Student: Our target is a Very-short-patch-repair endonuclease from Saccharopolyspora, from a family of enzymes that help repair T:G mismatches in DNA. The binder is an antibody Fv, numbered sequentially along each chain.
Target: MDGRAESIPESVLRVELNLRGLDPTSQLEVFAEGRFIARVDLAFPAERVAVEYDGHWHAGPEQFRRDEARRLRLNESGWIVIVVTNKHMQTSIDHVVSSIHEALTHRRNGSFN
Starting design: VH: QVQLVQSGAEVKKPGSSVKVSCKASGGSSRILAVSWVRQAPGQGLEWMGWILIAFGITNYAQKFQGRVIITADESSNTAYMELNSLKSEDTAVYYCAKELFWIELGPSPNYYMQIYIWGQGTMVTVSS VL: DIVLTQTPLSLPVSLGDQASISCRSSQSLVYSDGYSSLHWYLQKPGQSPKLLIYKVLVRNSGVPDRFSGSGSGTDFTLKISRVEAEDLGVYFCSQDSPSGSITFGAGTKLELK

The two are predicted to dock like this:
């Protein structure tokens, strides 16, 4: 069970995306064949793009293993996972948002799936 | 269960080209990223390049830059590897492999890729 | 290119032995979040390689817990706690750099004495 709640950096990113005309779904639960796969931070379901904030600190090796296994399940379900780090958010939020916008545009123009 | 099925063995003359196909089927049949890796007889594994199909982005190993072309047809769920100007040392088994990947945004994007499922291999023999 | 050096190149064992295979990178594989993209594959005779462990620590689905990975930076180890006949073959380490380049070690043949 992925029980993470939207964090302050995730909320900032969502608002910045909203300001630029992008409308992600927060905390989307992803299912494949009726089974729960993951809860993603910000999602664009039509493009199957997940955007996740990664603060770089895990609670240890076991949490790292679970996080990597989760990303594997998402990828197997056809989801592209884009990770945004705290450093990049703090140094260039405009670049983060424009890069996400470009990825979505590329997925829409016949590269989906 | 995902399977990668490659085209059959080929015998080629030096100086010619070969194009190997790799079709994904079963399980999660959509392929998002594919690597090509070869193995000469009795030798180790040599990565040739990958394609991120959803983005149309390719990355080639420097050794093969200029000789290899990796493409994909998303509608047929098939990836292709073409190797040009063949020499006898290109005799090898050529594998396609499905990548698991994610992208870290930054000043330059970081691509995190791991080869996860392998095709059965295609023997390409280059001889006079 | 990043060079991966495996030792030993040949590892004779008896069934039930503990086995340890080393992979050393020519440069640090520690990237932005402190993790290393170092993976392990097994190729049995006449077969395609199969993923055993990814990201140093994470066992692929169906891989028995007698396989474990460890290491960081430039030095990595694959351990098999009790070798079984099905474990025989050639083990390869691989890395993927942030630029997307992938390289493999030369392989370690695990074989019966």
């Amino acid at each position: 069970m992925d029980g993470r709640a939207e964090s302050i950096p995730e909320s900032v990113l969502r608002v910045e995306l909203n300001l630029r005309g992008l409308d992600p779904t927060s905390q989307l639960e992803v299912f494949a064949e009726g089974r729960f796969i993951a809860r993603v931070d910000l999602a664009f379901p039509a493009e199957r793009v997940a955007v996740e904030y990664d603060g770089h600190w895990h609670a240890g090796p076991e949490q790292f293993r679970r996080d990597e296994a989760r990303r594997l399940r998402l990828n197997e379900s056809g989801w592209i996972v884009i990770v945004v780090t705290n450093k990049h958010m703090q140094t260039s939020i405009d670049h983060v948002v424009s890069s996400i916008h470009e990825a979505l545009t590329h997925r829409r123009n016949g590269s989906f799936n | 269960q995902v399977q990668l099925v490659q085209s059959g063995a080929e015998v080629k003359k030096p100086g010619s080209s070969v194009k190997v196909s790799c079709k994904a089927s079963g399980g999660s049949s959509r392929i998002l990223a594919v690597s090509w890796v070869r193995q000469a007889p009795g030798q180790g594994l040599e990565w040739m390049g990958w394609i991120l199909i959803a983005f149309g982005i390719t990355n080639y190993a420097q050794k093969f830059q200029g000789r290899v072309i990796i493409t994909a047809d998303e509608s047929s769920n098939t990836a292709y590897m073409e190797l040009n100007s063949l020499k006898s040392e290109d005799t090898a088994v050529y594998y396609c492999a499905k990548e698991l990947f994610w992208i870290e945004l930054g000043p330059s994007p970081n691509y995190y890729m791991q080869i996860y499922i392998w095709g059965q291999g295609t023997m390409v023999t280059v001889s006079s | 290119d990043i060079v991966l050096t495996q030792t030993p190149l040949s590892l004779p064992v008896s069934l039930g032995d503990q086995a340890s295979i080393s992979c050393r990178s020519s440069q640090s594989l520690v990237y932005s979040d402190g993790y290393s993209s170092l993976h392990w594959y097994l190729q049995k005779p006449g077969q395609s390689p199969k993923l055993l462990i990814y990201k140093v620590l994470v066992r692929n689905s169906g891989v028995p817990d007698r396989f474990s990975g460890s290491g960081s930076g430039t030095d990595f180890t694959l351990k098999i706690s009790r070798v079984e006949a099905e474990d025989l073959g050639v083990y390869f380490c691989s890395q993927d750099s942030p630029s997307g380049s992938i390289t493999f070690g030369a392989g370690t043949k695990l074989e019966l004495k």
How does the starting design sit?

Tutor: Mostly through VH. Its CDR-H3 runs along a target strand, where the backbone of Ile103 pairs with the target's Val81 and Val83. Nearby, VH Trp102 lies against the target's Arg71, and VH Phe55 in CDR-H2 covers the target's Ile80, Ala103 and His106. VL leans on a target helix, around Phe64, Arg65 and Glu68. The structures and the binding outcomes we discuss are all computed, not measured in an experiment.

Student: First, VL L57V. Leu57, in CDR-L2, only grazes the target's Pro61. Could you give me your verdict: a help, a hindrance, or neither for binding the target?

Tutor: Neither, really; predicted binding is about the same, so the starting design remains the parent. Val57 grazes Pro61 just as lightly. Trading one small hydrophobic side chain for another probably matters little at so slight a contact.

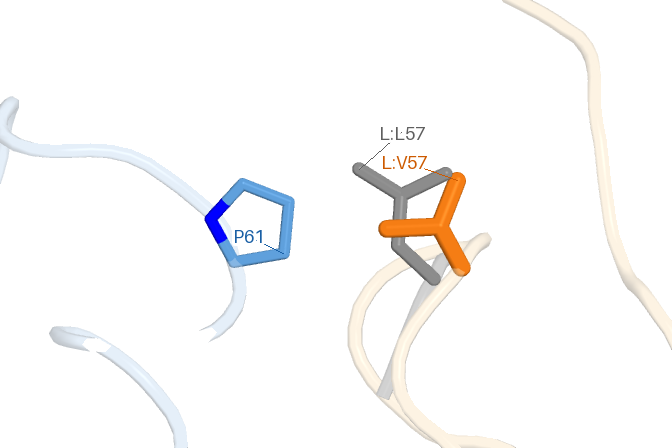
VL L57V near the target's Pro61, with the old side chain in gray, the new one in orange and the target in blue; the old binder is laid onto the new pose. These views use one predicted model apiece and draw its polar contacts as dashes; a bond that most other predictions lack is treated as absent in the text.

Student: The next design pairs VH I103V with VL D33L. VH Ile103 makes the backbone pairing with the target's Val81 and Val83; VL Asp33, in CDR-L1, has no lasting contact. Does this design bind more tightly or more loosely than the parent?

Tutor: More tightly, by prediction, and it becomes the new parent. Val103 keeps the backbone pairing and also rests on the target's Ile82. Leu33 lightly meets Asp54, His56, Arg71 and Val83 of the target, while VL Lys55 gains a salt bridge with the target's Glu68. Removing a negative charge from a site near acidic target residues may help, but the two substitutions can't be separated here.

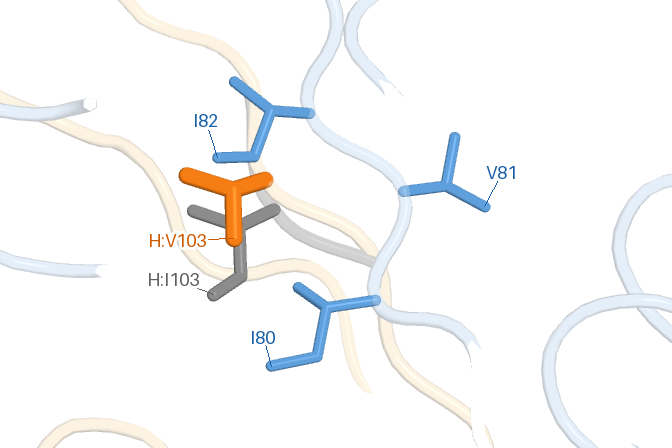
VH I103V beside the target's Ile80, Val81 and Ile82.

Student: Now VL Y54F. Tyr54 is a framework residue lightly touching the target's Glu68, Ala69 and Leu72. Is the binder improved?

Tutor: It appears not; predicted binding worsens, and the parent stays. Phe54 actually sits more firmly on Glu68 and Leu72, so the contacts don't explain the loss. One possible reason is that the missing hydroxyl leaves a less polar surface beside a charged glutamate.

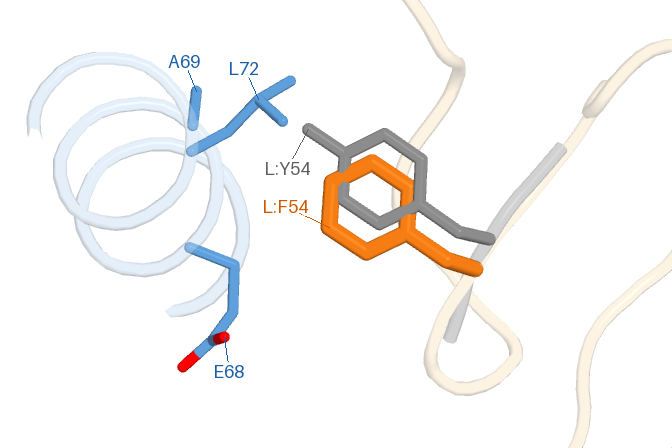
VL Y54F beside the target's Glu68, Ala69 and Leu72.

Student: I would like to ask whether VH L32T is bad news for binding. Leu32, in CDR-H1, rests against the target's Gly78.

Tutor: Yes, it's bad news: the model expects weaker binding, and the parent is unchanged. Thr32 keeps no lasting contact with the target. Threonine is smaller and more polar, so it probably gives up hydrophobic cover that leucine provides.

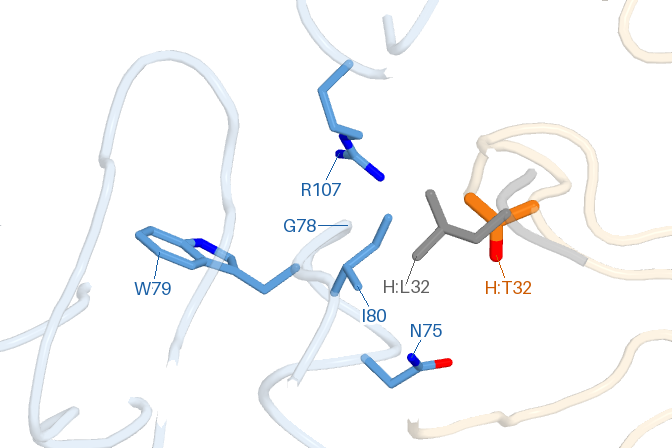
VH L32T near the target's Asn75, Gly78, Trp79, Ile80 and Arg107.

Student: Would you keep or drop a design with VH V103L and VL L57Y? Val103 holds the strand pairing and touches the target's Ile82; Leu57 now rests on the target's Phe64.

Tutor: Drop it; predicted binding suffers. Leu103 preserves both the pairing and the Ile82 contact, while Tyr57 moves over to the target's Pro61. Elsewhere, VH Leu32 gains contact with the target's Asn75, but VH Tyr116 loses its packing against Glu76. That lost contact may contribute, though neither substitution can be blamed alone.

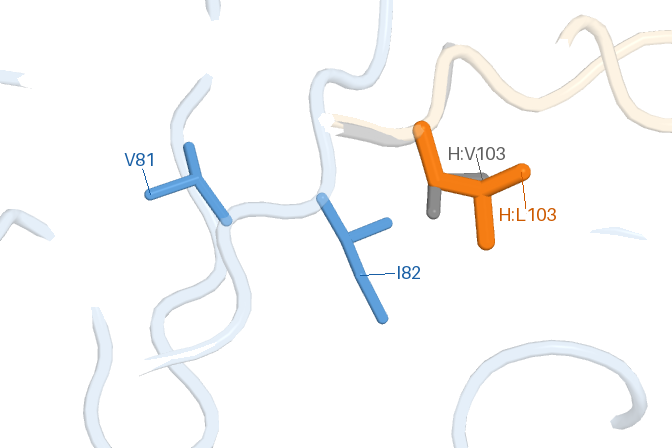
VH V103L beside the target's Val81 and Ile82.

Student: How do VH R30N and VL K55N together alter recognition? Arg30, in CDR-H1, lies against the target's Phe112. Lys55, in CDR-L2, touches Phe64 and forms the salt bridge with Glu68.

Tutor: Recognition improves, in the model's estimate, and this design is the new parent. Asn30 only brushes the target's Ser111 and Asn113. Asn55 swaps the salt bridge for a hydrogen bond to Glu68. A shorter, neutral side chain may be enough there, but the gain belongs to the pair.

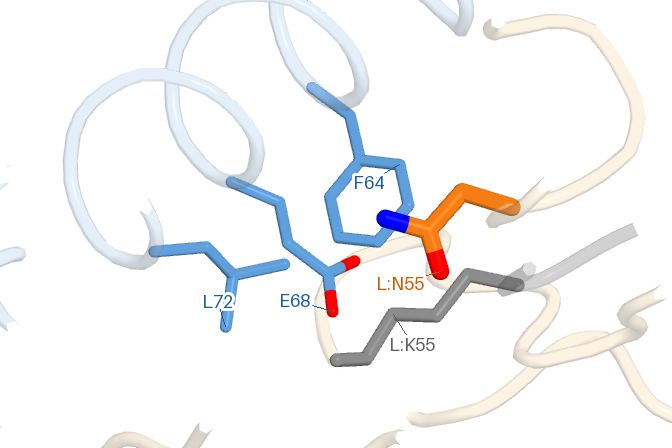
VL K55N beside the target's Phe64, Glu68 and Leu72.

Student: Next come VH G56H and VH V103I. Gly56, in CDR-H2, lightly meets the target's His106, and Val103 keeps its strand pairing. A help, a hindrance, or neither?

Tutor: A hindrance, and a large one by prediction; the parent stays. His56 reaches the target's Phe112, packing there and hydrogen-bonding to its backbone, and Ile103 still pairs with the strand. VH Leu100 gains the target's Leu72, but VH Phe101 loses its packing on Asn75. These contacts don't account for so large a drop, and the two substitutions remain entangled.

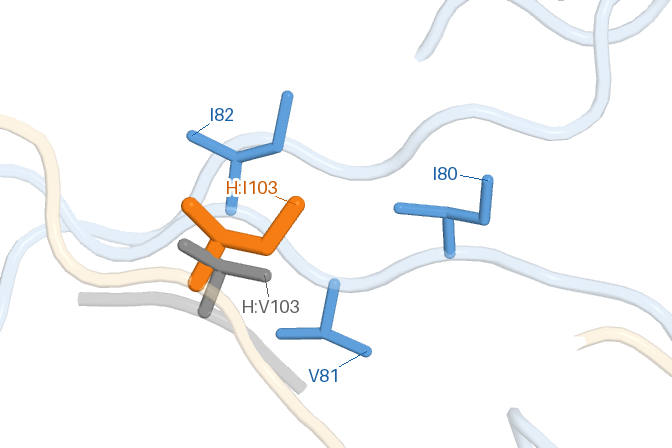
VH V103I beside the target's Ile80, Val81 and Ile82.

Student: The following design has VL N55K and VL L57I. Asn55 hydrogen-bonds to the target's Glu68, and Leu57 rests on Arg65. Tighter or looser than the parent?

Tutor: Looser, according to the prediction, so the parent holds. Lys55 regains its salt bridge with Glu68 and its contact with Phe64. Ile57 reaches the target's Pro61, Phe64 and Arg65, with a backbone hydrogen bond to Arg65. VL therefore gains contacts while the design loses ground. In VH, Phe101 again loses Asn75 and Trp102 loses Glu68, which may offset those gains.

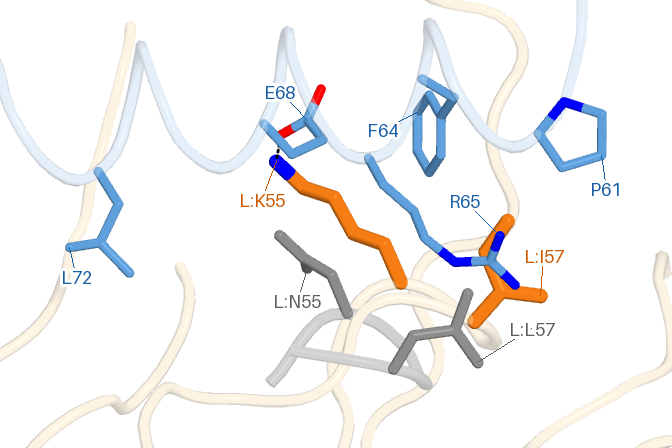
VL N55K and L57I near the target's Pro61, Phe64, Arg65, Glu68 and Leu72.

Student: Is the binder improved by VH G106S with VL S32R? Gly106, in CDR-H3, makes a backbone hydrogen bond to the target's His88; Ser32, in CDR-L1, has no lasting contact.

Tutor: It appears not; binding is predicted to be far worse, and the parent stands. Ser106 only brushes His88, without the hydrogen bond, and Arg32 just reaches the target's Thr85. Any side chain at 106 adds bulk that glycine lacks, which may disturb that close approach. The pairing leaves this unproven.

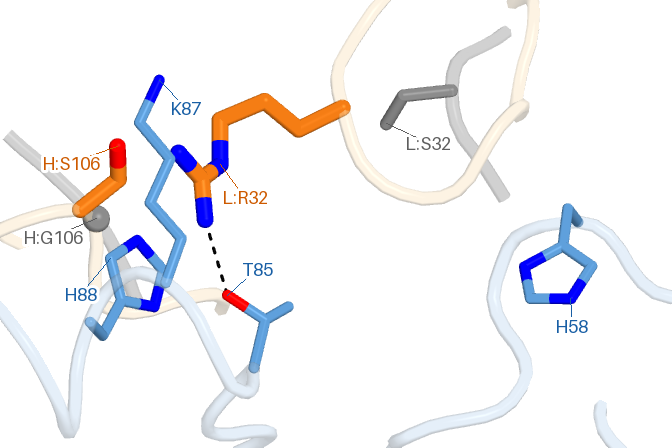
VL S32R and VH G106S near the target's His58, Thr85, Lys87 and His88.

Student: Is VH W102F with VL L33G bad news? Trp102, in CDR-H3, covers the target's Glu68, Arg71, Leu72, Val81 and Val83. VL Leu33 lightly touches His58 and Phe64.

Tutor: Yes, very bad news in the model's view, so the parent is kept. Phe102 still meets Glu68, Arg71 and Val83 but loses Leu72 and Val81. Gly33 only skims the target's Trp57, Gly60 and Pro61. The smaller ring probably covers less of the surface, though L33G may share the blame.

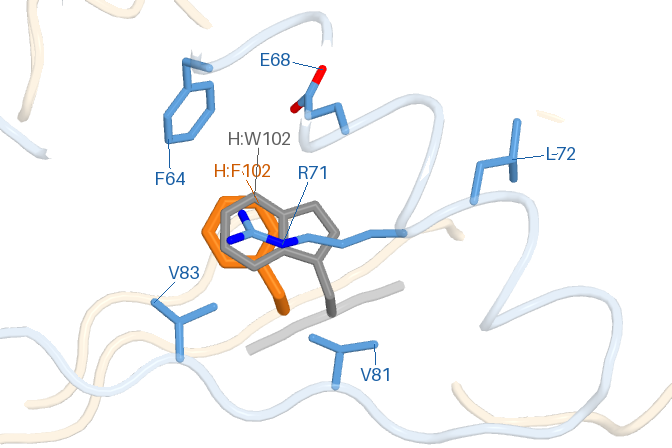
VH W102F among the target's Glu68, Arg71, Leu72, Val81 and Val83.

Student: Keep or drop VH L100M with VL Y35G? Leu100, in CDR-H3, touches the target's Asn75 and Glu76; Tyr35, in CDR-L1, lies on Phe64.

Tutor: Drop it; predicted binding falls sharply. Met100 keeps its contacts and adds the target's Leu72, whereas Gly35 hardly meets Phe64. Losing an aromatic side chain there is a likely cost, but the design doesn't isolate it.

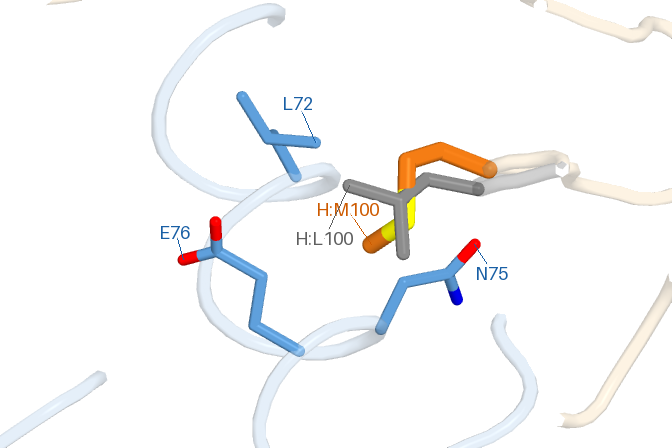
VH L100M beside the target's Leu72, Asn75 and Glu76.

Student: How do VH F55G and VH G56R alter recognition? Phe55 covers the target's Ile80, Ile82 and Ala103, with a backbone hydrogen bond to His106. Gly56 lightly touches His106.

Tutor: Recognition is predicted to worsen greatly, and the parent stays. The whole pose shifts. Gly55 has only slight contact with the target's His106, Ser111 and Phe112, and Arg56 with Gly110, Ser111 and Asn113. Removing the hydrophobic side chain at 55 probably uncovers the patch, but Arg56 may contribute too.

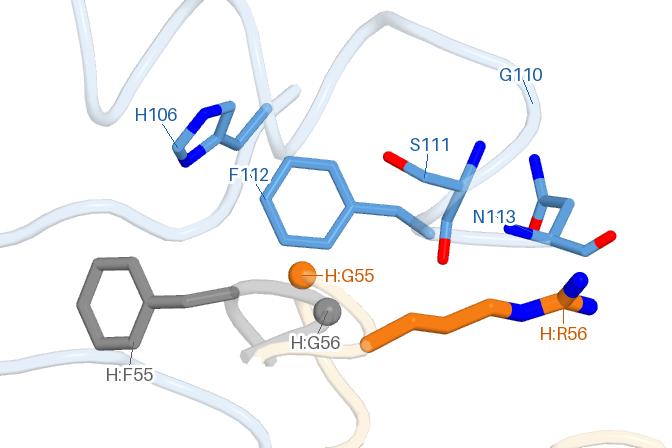
VH F55G and G56R near the target's His106, Gly110, Ser111, Phe112 and Asn113, with the old binder laid onto the new pose.

Student: VH F55L comes alone, replacing that same Phe55. What is your verdict?

Tutor: A help: binding is predicted to improve, and this design becomes the parent. Leu55 still covers the target's Ile80 and Ala103, but drops the Ile82 contact and the backbone hydrogen bond to His106. The contacts don't explain the gain; perhaps a smaller hydrophobic side chain simply fits better.

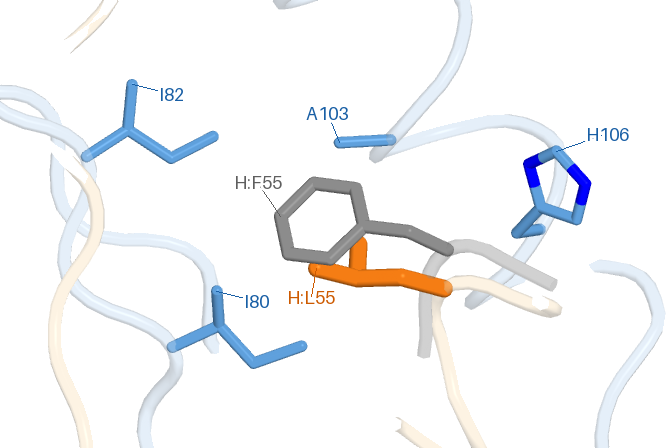
VH F55L beside the target's Ile80, Ile82, Ala103 and His106.

Student: Now VH W102Q with VL L57I. Trp102 covers the target's Phe64, Glu68, Arg71, Val81 and Val83, and Leu57 rests on Arg65. Tighter or looser?

Tutor: Much looser, by prediction; the parent is unchanged. Gln102 keeps Arg71, Val81 and Val83 but loses Phe64 and Glu68. Ile57 again adds Pro61, Phe64 and a backbone hydrogen bond to Arg65. Glutamine has no aromatic surface to offer, a plausible reason, although L57I came along.

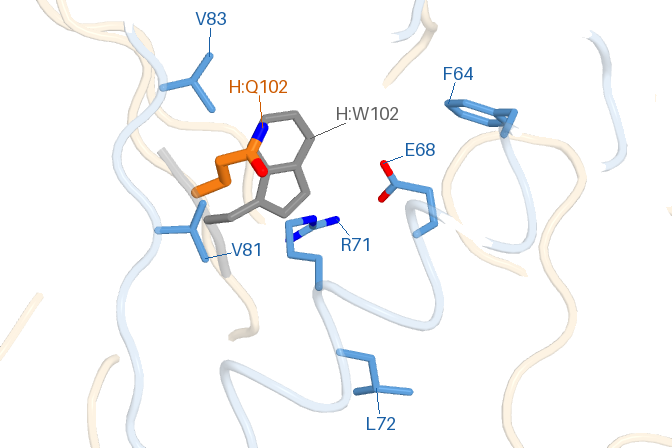
VH W102Q, in the design with VL L57I, among the target's Phe64, Glu68, Arg71, Leu72, Val81 and Val83.

Student: Is the parent improved by VH W102Q with VL N60Y? Trp102 has the contacts just described; Asn60, in CDR-L2, has none that last.

Tutor: It appears not; predicted binding is again far worse. Gln102 retains only Arg71 and Val83, Tyr60 just reaches the target's Leu72, and the pose shifts. The lost aromatic cover remains the likely reason, with N60Y a possible contributor. The parent stays.

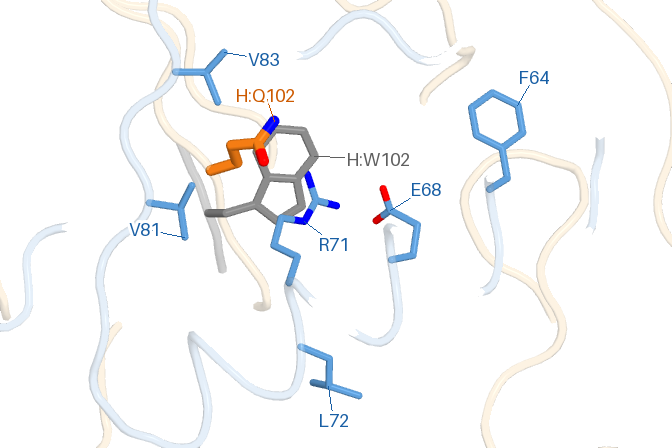
VH W102Q, in the design with VL N60Y, among the target's Phe64, Glu68, Arg71, Leu72, Val81 and Val83.

Student: And VH W102Q with VH Q114L: is that bad news? Trp102 is as before, and Gln114, also in CDR-H3, grazes the target's Leu72.

Tutor: Yes, the model predicts a large loss, and the parent stays. Leu114 settles more firmly on Leu72, but Gln102 once more gives up Phe64 and Glu68. W102Q has now come with three different partners and a large predicted loss each time, which points to the tryptophan without strictly isolating it.

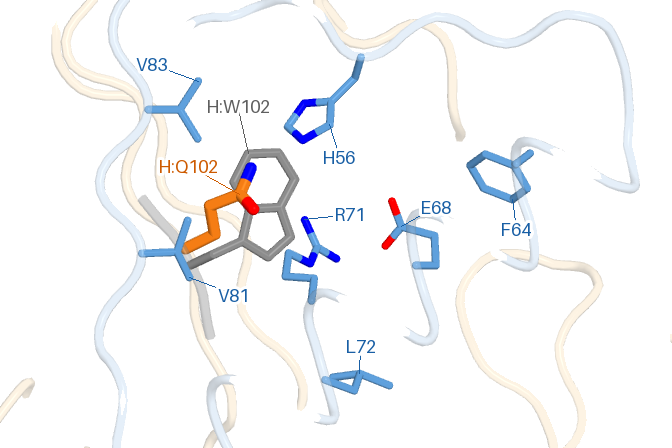
VH W102Q, in the design with VH Q114L, among the target's His56, Phe64, Glu68, Arg71, Leu72, Val81 and Val83.

Student: So which design finishes best?

Tutor: The one that gained F55L. It carries VH R30N, F55L and I103V with VL D33L and K55N, and is predicted to bind far better than the starting design.
Final design: VH: QVQLVQSGAEVKKPGSSVKVSCKASGGSSNILAVSWVRQAPGQGLEWMGWILIALGITNYAQKFQGRVIITADESSNTAYMELNSLKSEDTAVYYCAKELFWVELGPSPNYYMQIYIWGQGTMVTVSS VL: DIVLTQTPLSLPVSLGDQASISCRSSQSLVYSLGYSSLHWYLQKPGQSPKLLIYNVLVRNSGVPDRFSGSGSGTDFTLKISRVEAEDLGVYFCSQDSPSGSITFGAGTKLELK

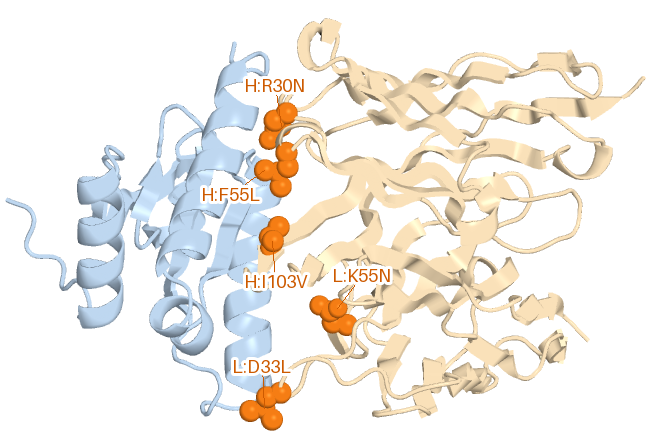
The whole final complex, with the target in pale blue, the binder in pale orange and the side chains that differ from the start as orange spheres.

Student: What does this target want from a binder?

Tutor: The predictions favor a CDR-H3 that pairs with the strand at the target's Val81 and Val83, with a large aromatic at VH 102. Trp is preferred there; designs with Phe or Gln all fall far behind, though always with a second substitution. Val suits VH 103, while Leu and Ile appear only in losing pairs.

Around the target's Gly78, Ile80 and Ala103, they favor hydrophobic side chains: Leu at VH 32, where Thr alone costs binding, and Leu at VH 55, which alone improves on Phe. Glycine looks safest at VH 56 and 106, with the doubt that paired substitutions bring.

On the helix around the target's Phe64 and Glu68, they favor Tyr at VL 54, where Phe alone is worse, and probably Tyr at VL 35. Asn at VL 55 looks better than Lys, though only paired substitutions say so. VL 57 tolerates Val in the starting design, but Tyr and Ile come only in losing pairs.

Avoid shrinking the aromatic at VH 102 or stripping the hydrophobic side chain from VH 55. And avoid judging a substitution by its new contacts alone: several designs here gain contacts and are still predicted to bind worse.